# Mutations in a minibinder against a YdhG-like domain

The binder covered a surface of strands and adjoining loops, bearing aromatic and charged side chains, on a YdhG-like domain-containing protein from Anaerolineae.

Target sequence: MTDYAVSENEQVQQFLDDLMATDIDKYEIVQQARHIMLACHPQADETIKYGGILFALDEDFGGLFVSKHHVKFDFTQGYKLDDPENLLEGSGEFRRHLKFKSEADVTEKQLRFFIEQAES

Starting binder (63 residues): SDEEDDLELFKSFVRNGERDIALFEALKAAGASEEAIQEAASNVRELKQMIKDMGGFEEYLNQ

Predicted complex (target, then binder):
């Protein structure tokens, strides 16, 4: 049974509840990505900033942003990540991201592989 | 499209930046705690970096 963790941050949980009510497909993508993040880093802190869910470990790690056609998982220090299959997007100095249009994309674009590389 | 989504997110970040600057200034004017002021300043810096990392959108802002 896949019961997603309730967030300790009330604003994050409200965001998730609202998304479930308004866009179930994006909600499932967000929760799948969030589940992986929290499974890999149970100590991650969750907050709402810039209209998305931000995750922090010792420093800001990344975030989930929902758009009309995709969900984006952004990596604050994505330039450091090993990316042998060239899956990461972004041309900025530091940040890289993945875009998900379905739940399958979360696995196919190897979100866990990148999250596991984060400094702990 | 993905490009339309990216542009919308960029515009949202710019609007949040303007709001964050206004909040920072309002907290200073109100004599808020150093902790609140520093948090607001940190948000402004972080958002500016996010906007900078989304470079290449200036042409869309002029359309």
């Amino acid at each position: 049974m896949t019961d997603y963790a309730v967030s300790e941050n009330e604003q994050v949980q409200q965001f998730l509840d609202d998304l479930m009510a308004t866009d179930i497909d994006k909600y499932e993508i967000v929760q799948q990505a969030r589940h992986i993040m929290l499974a890999c880093h149970p100590q991650a802190d969750e907050t709402i900033k810039y209209g998305g869910i931000l995750f922090a470990l010792d420093e800001d790690f990344g975030g989930l942003f929902v758009s009309k056609h995709h969900v984006k998982f952004d990596f604050t220090q994505g330039y450091k990540l090993d990316d042998p299959e060239n899956l990461l997007e972004g041309s900025g100095e530091f940040r890289r991201h993945l875009k998900f249009k379905s739940e399958a994309d979360v696995t196919e674009k190897q979100l866990r592989f990148f999250i596991e590389q984060a400094e702990s | 499209s993905d490009e339309e989504d990216d542009l919308e997110l960029f515009k949202s970040f710019v609007r949040n930046g303007e709001r964050d600057i206004a909040l920072f200034e309002a907290l200073k004017a109100a004599g808020a705690s150093e902790e609140a002021i520093q948090e607001a300043a940190s948000n402004v810096r972080e958002l500016k970096q996010m906007i900078k990392d989304m470079g290449g959108f200036e042409e869309y802002l002029n359309q």

All structures were computed, and every binding effect was a prediction drawn from them rather than a measurement. Each candidate was built on and compared with the working design, the best so far. The starting binder could not be placed confidently on the target.

## p.Asn16Tyr

Binder Asn16, in helix 1, had no assignable contacts without a reliable pose. The predicted affinity class for p.Asn16Tyr was improved. Tyr16 packed against target Tyr50 and Gly51 and hydrogen-bonded to the Gly51 backbone. Its long, hydroxyl-tipped ring probably anchored the helix on this loop. The mutation was kept.

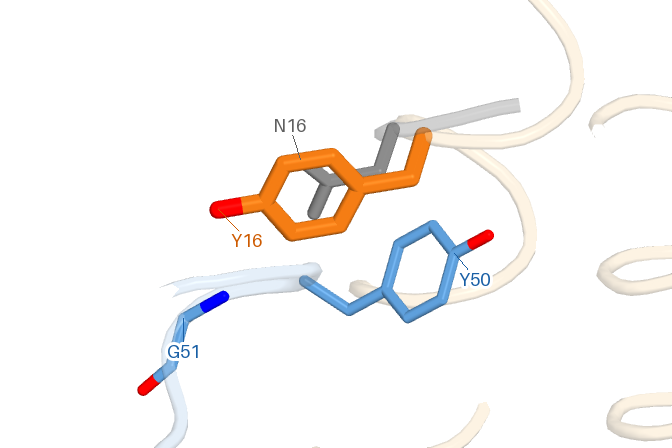
p.Asn16Tyr beside target Tyr50 and Gly51, with the old side chain gray, the new one orange and target residues blue. Each close-up shows one of several predicted models, with close polar atoms joined by dashes; the text follows the consensus of the predictions, so the two can differ.

## p.Asp2Asn/p.Asp5Glu/p.Gly55Tyr

In helix 1, binder Asp2 contacted target His70 and formed a salt bridge with Lys101, while binder Asp5 lay along target Ser67 to His70, hydrogen-bonding to both histidines. Binder loop residue Gly55 grazed target Ser91. Together, the mutations lowered predicted affinity and were discarded. No reliable pose remained. Lost charge or added bulk could have been responsible, but this candidate did not separate them.

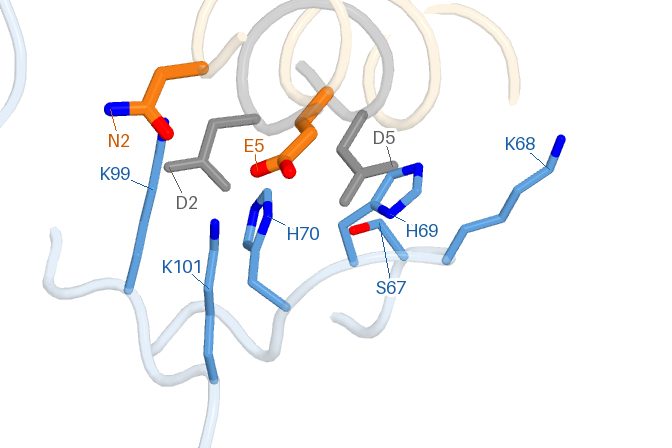
p.Asp2Asn and p.Asp5Glu with target Ser67 to His70, Lys99 and Lys101.

## p.Glu4Asp

Binder Glu4, in helix 1, only brushed target His69. Under p.Glu4Asp, computed affinity went down. Asp4 made no lasting contact, and binder Glu46 lost its salt bridge to target Arg95, possibly through a small shift in pose. Glu4 was retained.

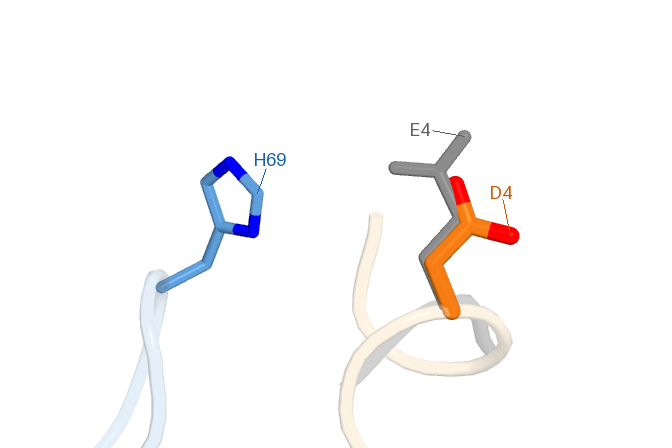
p.Glu4Asp near target His69.

## p.Ala40Thr

Binder Ala40, in helix 2, had no persistent target contact. Predicted affinity after p.Ala40Thr was improved. Thr40 also stayed clear of the target, but binder Met50 now packed on target Phe65, suggesting an indirect adjustment of the helix. The mutation joined the working design.

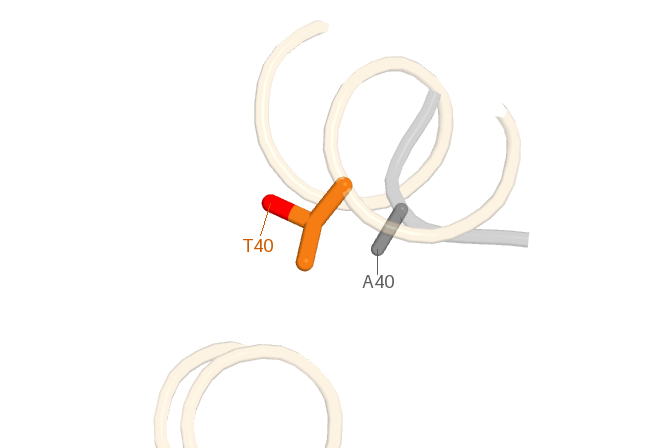
p.Ala40Thr, with no target residue close enough to draw.

## p.Tyr16His

Binder Tyr16 rested on target Tyr50 and Gly51, hydrogen-bonding to the latter's backbone. The histidine variant was predicted to bind less strongly than the working design. His16 kept only the Tyr50 packing, and binder Glu46 lost a salt bridge to target Lys49. Like asparagine, histidine was probably too short to reach Gly51. Tyr16 stayed.

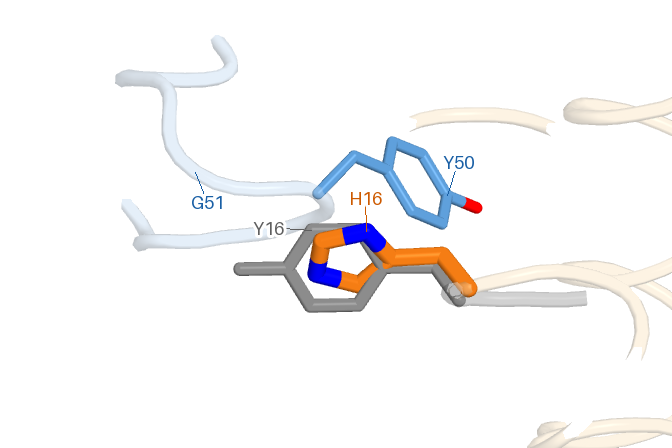
p.Tyr16His beside target Tyr50 and Gly51.

## p.Leu47Met

Binder Leu47, in helix 2, packed against target Tyr50. The predicted affinity class for p.Leu47Met was compromised. Met47 still touched Tyr50, but binder Met50 left target Phe65 and binder Asp53 lost its salt bridge to target Arg95. Branched leucine may have seated the helix better than flexible methionine, and it was retained.

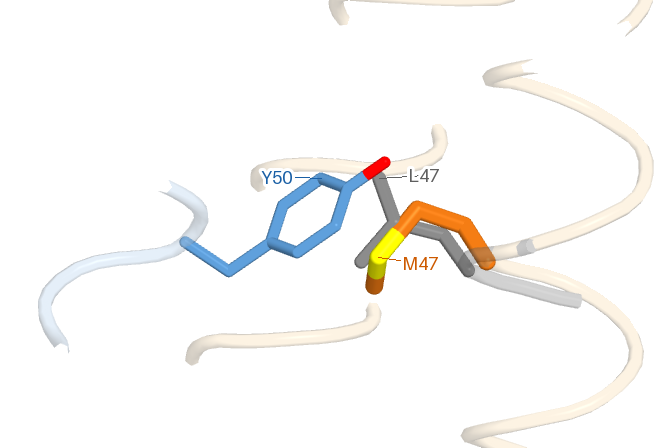
p.Leu47Met against target Tyr50.

## p.Asp53Thr

Binder Asp53, in helix 2, hydrogen-bonded to the target backbone from Gly92 to Arg95 and formed a salt bridge with Arg95. The mutation lowered predicted affinity sharply and was rejected. The complex no longer had a dependable pose. Short, neutral threonine presumably could not replace a carboxylate accepting hydrogen bonds from the loop's backbone amides.

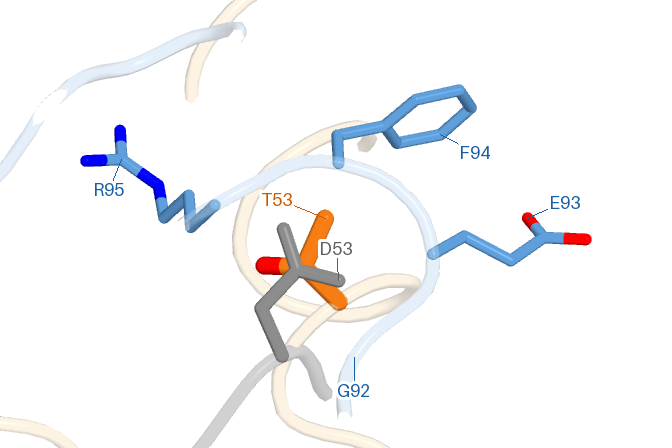
p.Asp53Thr at the target loop from Gly92 to Arg95.

## p.Asp6Ser

Binder Asp6, in helix 1, formed salt bridges with target Lys72 and Lys99. Under p.Asp6Ser, modeled affinity fell steeply. The binder could not be placed reliably, probably because serine offered these strand lysines no countercharge. Asp6 was kept.

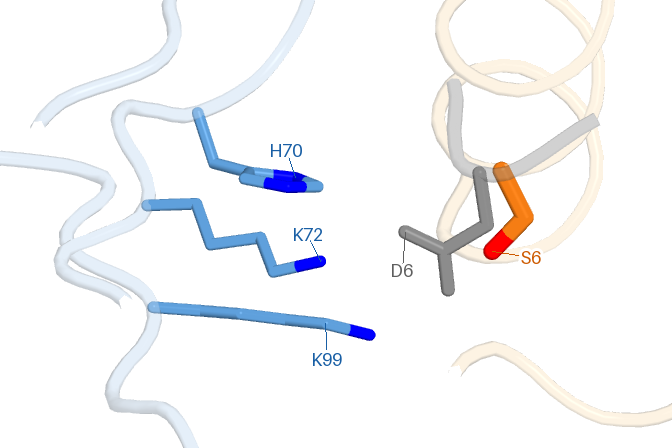
p.Asp6Ser with target His70, Lys72 and Lys99.

## p.Asp5Glu

Binder Asp5 packed along target Ser67 to His70, hydrogen-bonding to both histidines and the His69 backbone. Predicted affinity after p.Asp5Glu alone was greatly reduced. As in the earlier combination containing Glu5, no convincing pose emerged. Since charge was conserved, the extra methylene probably overshot a close-fitting site. Asp5 remained.

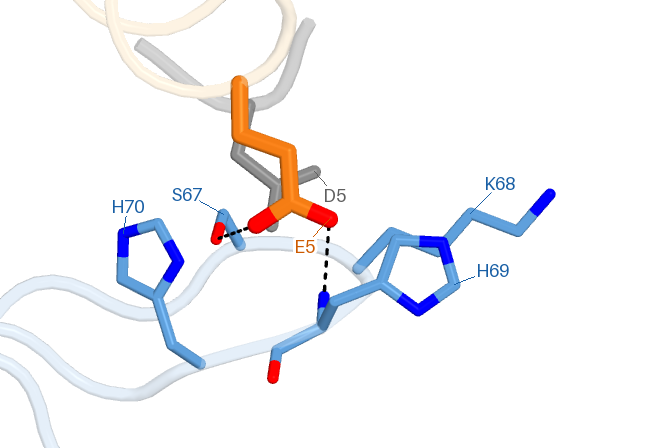
p.Asp5Glu at the target loop from Ser67 to His70.

## p.Asp6Glu

Binder Asp6 paired with target Lys72 and Lys99. The glutamate variant was expected to bind less strongly than the working design and was dropped. Glu6 preserved both salt bridges, but binder Asp2 lost its hydrogen bond to target His70. Taken with the serine result, this suggested that charge mattered most, while length tuned the helix's position.

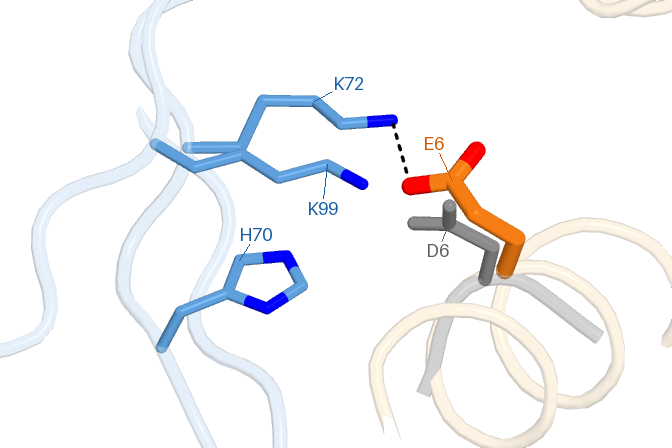
p.Asp6Glu with target His70, Lys72 and Lys99.

## p.Ser1Lys

The backbone of the binder's N-terminal Ser1 hydrogen-bonded to target His69. The predicted affinity class for p.Ser1Lys was compromised. Lys1 merely packed on His69, and binder Asp2 lost its hydrogen bond to target His70. A long cationic side chain may have unsettled the terminus beside this lysine-rich patch. Ser1 was retained.

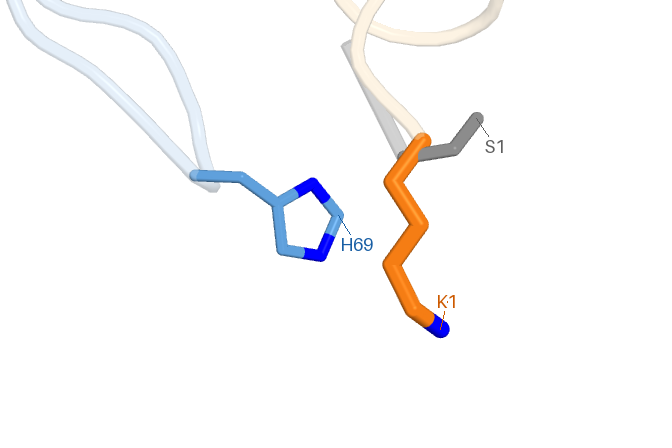
p.Ser1Lys beside target His69.

## p.Asp53Glu

Binder Asp53 engaged the backbone of target Gly92 to Arg95 and the charge of Arg95. The mutation raised predicted affinity and was carried forward. Glu53 kept the backbone hydrogen bonds to target Glu93, Phe94 and Arg95 and added packing on Glu93 and Phe94, although the salt bridge and Gly92 hydrogen bond disappeared.

Binder Asn43 gained contact with target Tyr50, and binder Gln49 traded packing on target Phe94 for a hydrogen bond to Arg95. Binder Asp5 and Glu46 lost contacts with target Lys68 and Lys49, respectively. The loop apparently favored a carboxylate, which threonine lacked, on a longer side chain.

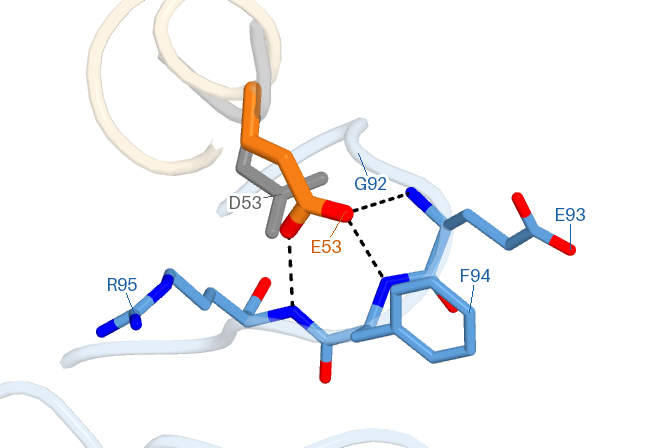
p.Asp53Glu at the target loop from Gly92 to Arg95.

## p.Tyr16His/p.Glu53Asp/p.Phe57Leu

Binder Tyr16 contacted target Tyr50 and Gly51, binder Glu53 held the target's Gly92 to Arg95 loop, and binder Phe57, in helix 3, had no stable target contact. Under these mutations, predicted affinity dropped markedly, and none was kept.

His16 lost Gly51, and Leu57 stayed off the target. Asp53 and binder Glu46 regained their salt bridges to target Arg95 and Lys49, but binder Asn43 and Gln49 lost hydrogen bonds. His16 and Asp53 had each been the less favored option before, so both probably contributed; the role of Leu57 was unresolved.

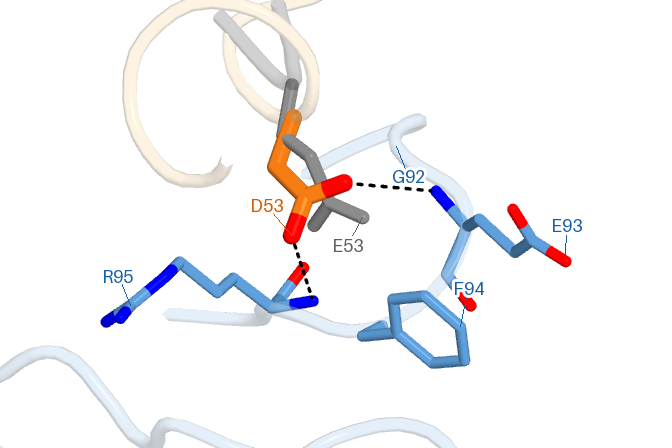
p.Glu53Asp with target Gly92 to Arg95.

## p.Ala29Arg

Binder Ala29, in helix 1, made no lasting target contact. Predicted affinity after p.Ala29Arg was essentially unchanged. Arg29 also lay outside the interface, which likely explained the tolerance. The working design kept alanine.

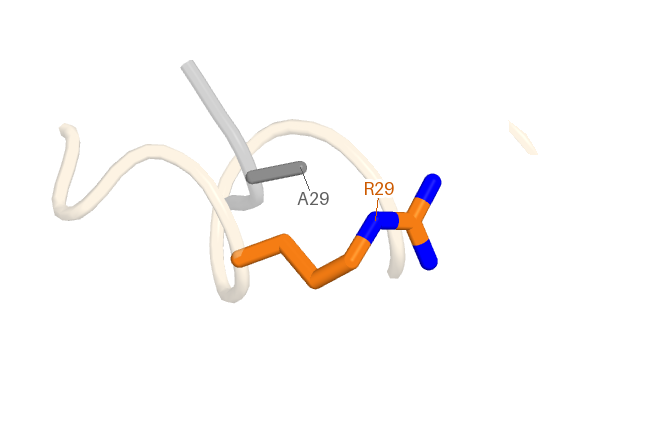
p.Ala29Arg, with no target residue within drawing range.

## p.Phe13His

Binder Phe13, in helix 1, packed against target Tyr50 and Phe65. The histidine variant was predicted to bind far less strongly than the working design. His13 touched only Phe65, while binder Asp6 lost its salt bridge to target Lys72 and binder Tyr16 its hydrogen bond to target Gly51. A smaller, polar ring probably filled this aromatic patch poorly. Phe13 stayed.

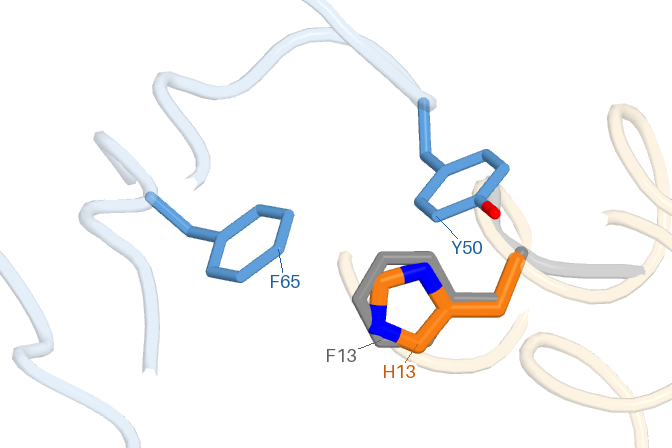
p.Phe13His with target Tyr50 and Phe65.

## p.Glu46Gln/p.Ile51Met/p.Phe57Tyr

Binder Glu46, in helix 2, contacted target Tyr50 and paired with Arg95, but lay near the like-charged Asp60. Binder Ile51 (helix 2) and Phe57 (helix 3) had no persistent target contacts. The predicted affinity class for the combination was improved, and all three mutations were adopted.

Gln46 hydrogen-bonded to target Lys49 and Asp60 and still packed on Tyr50; Met51 and Tyr57 remained off the target. Binder Met54 gained contacts with target Phe65 and Lys72, and binder Gln49 packed on target Arg95. Binder Leu9 and Asn43 lost contacts with target Lys72 and Tyr50, respectively. Relief of charge repulsion was a plausible cause, but no mutation was tested alone.

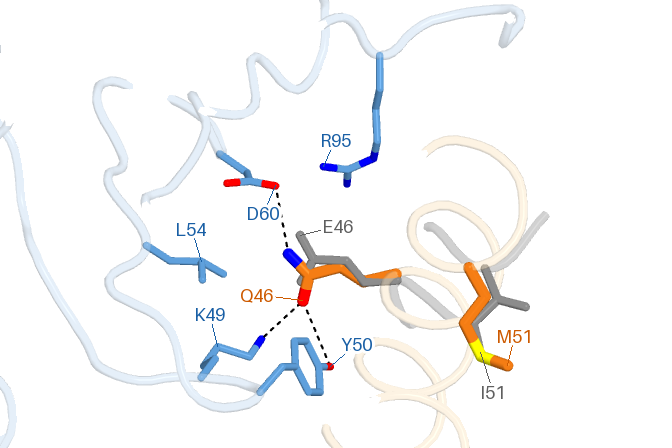
p.Glu46Gln and p.Ile51Met with target Lys49, Tyr50, Leu54, Asp60 and Arg95.

## p.Glu25Arg

Binder Glu25, in helix 1, had no stable target contact. The mutation lowered predicted affinity and was discarded. Arg25 made no contact either, yet binder Gln46 lost its hydrogen bond to target Lys49, and binder Met54 left target Phe65 and Lys72. The contacts did not explain how this remote change acted.

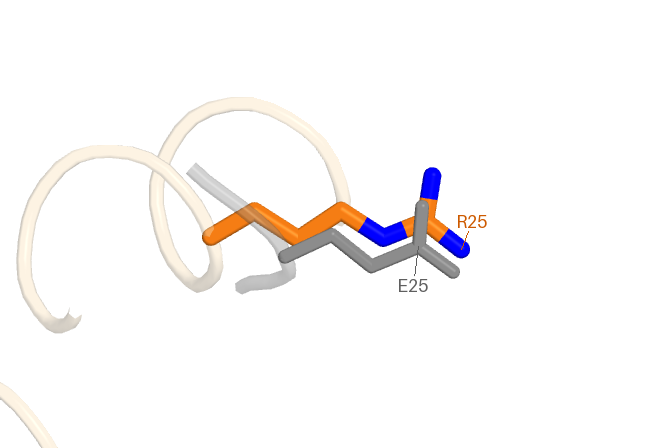
p.Glu25Arg, with no target residue near enough to show.

## The resulting design and the target's preferences

The best design carried p.Asn16Tyr/p.Ala40Thr/p.Glu46Gln/p.Ile51Met/p.Asp53Glu/p.Phe57Tyr. It had a confidently modeled interface and was predicted to bind far better than the starting binder.

Final binder: SDEEDDLELFKSFVRYGERDIALFEALKAAGASEEAIQETASNVRQLKQMMKEMGGYEEYLNQ

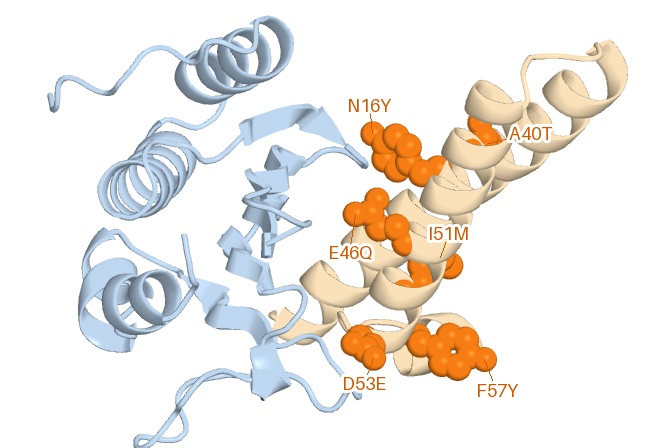
The whole final complex, with the target pale blue, the binder pale orange and side chains differing from the start as orange spheres.

The predictions favored short acidic side chains early in binder helix 1: Asp5 against the target's Ser67 to His70 loop and Asp6 against Lys72 and Lys99, with binder Asp2 reaching target His70 and Lys101. Target Tyr50 and Phe65 suited hydrophobic packing, centered on binder Phe13 and supported by Leu9, Leu47, Met50 and Met54. Binder Tyr16 supplied both a ring and a hydrogen bond to the target Gly51 backbone. The target's Gly92 to Arg95 loop preferred glutamate at binder position 53. Neutral binder Gln46 appeared to suit target Lys49 and Asp60, though only tested in combination.

The predictions disfavored lengthening binder Asp5 or Asp6, removing the carboxylate at 6 or 53, and placing histidine at 13 or 16. Lys1, Asp4, Arg25 and Met47 also fared worse, so even conservative or peripheral binder mutations could not be assumed harmless.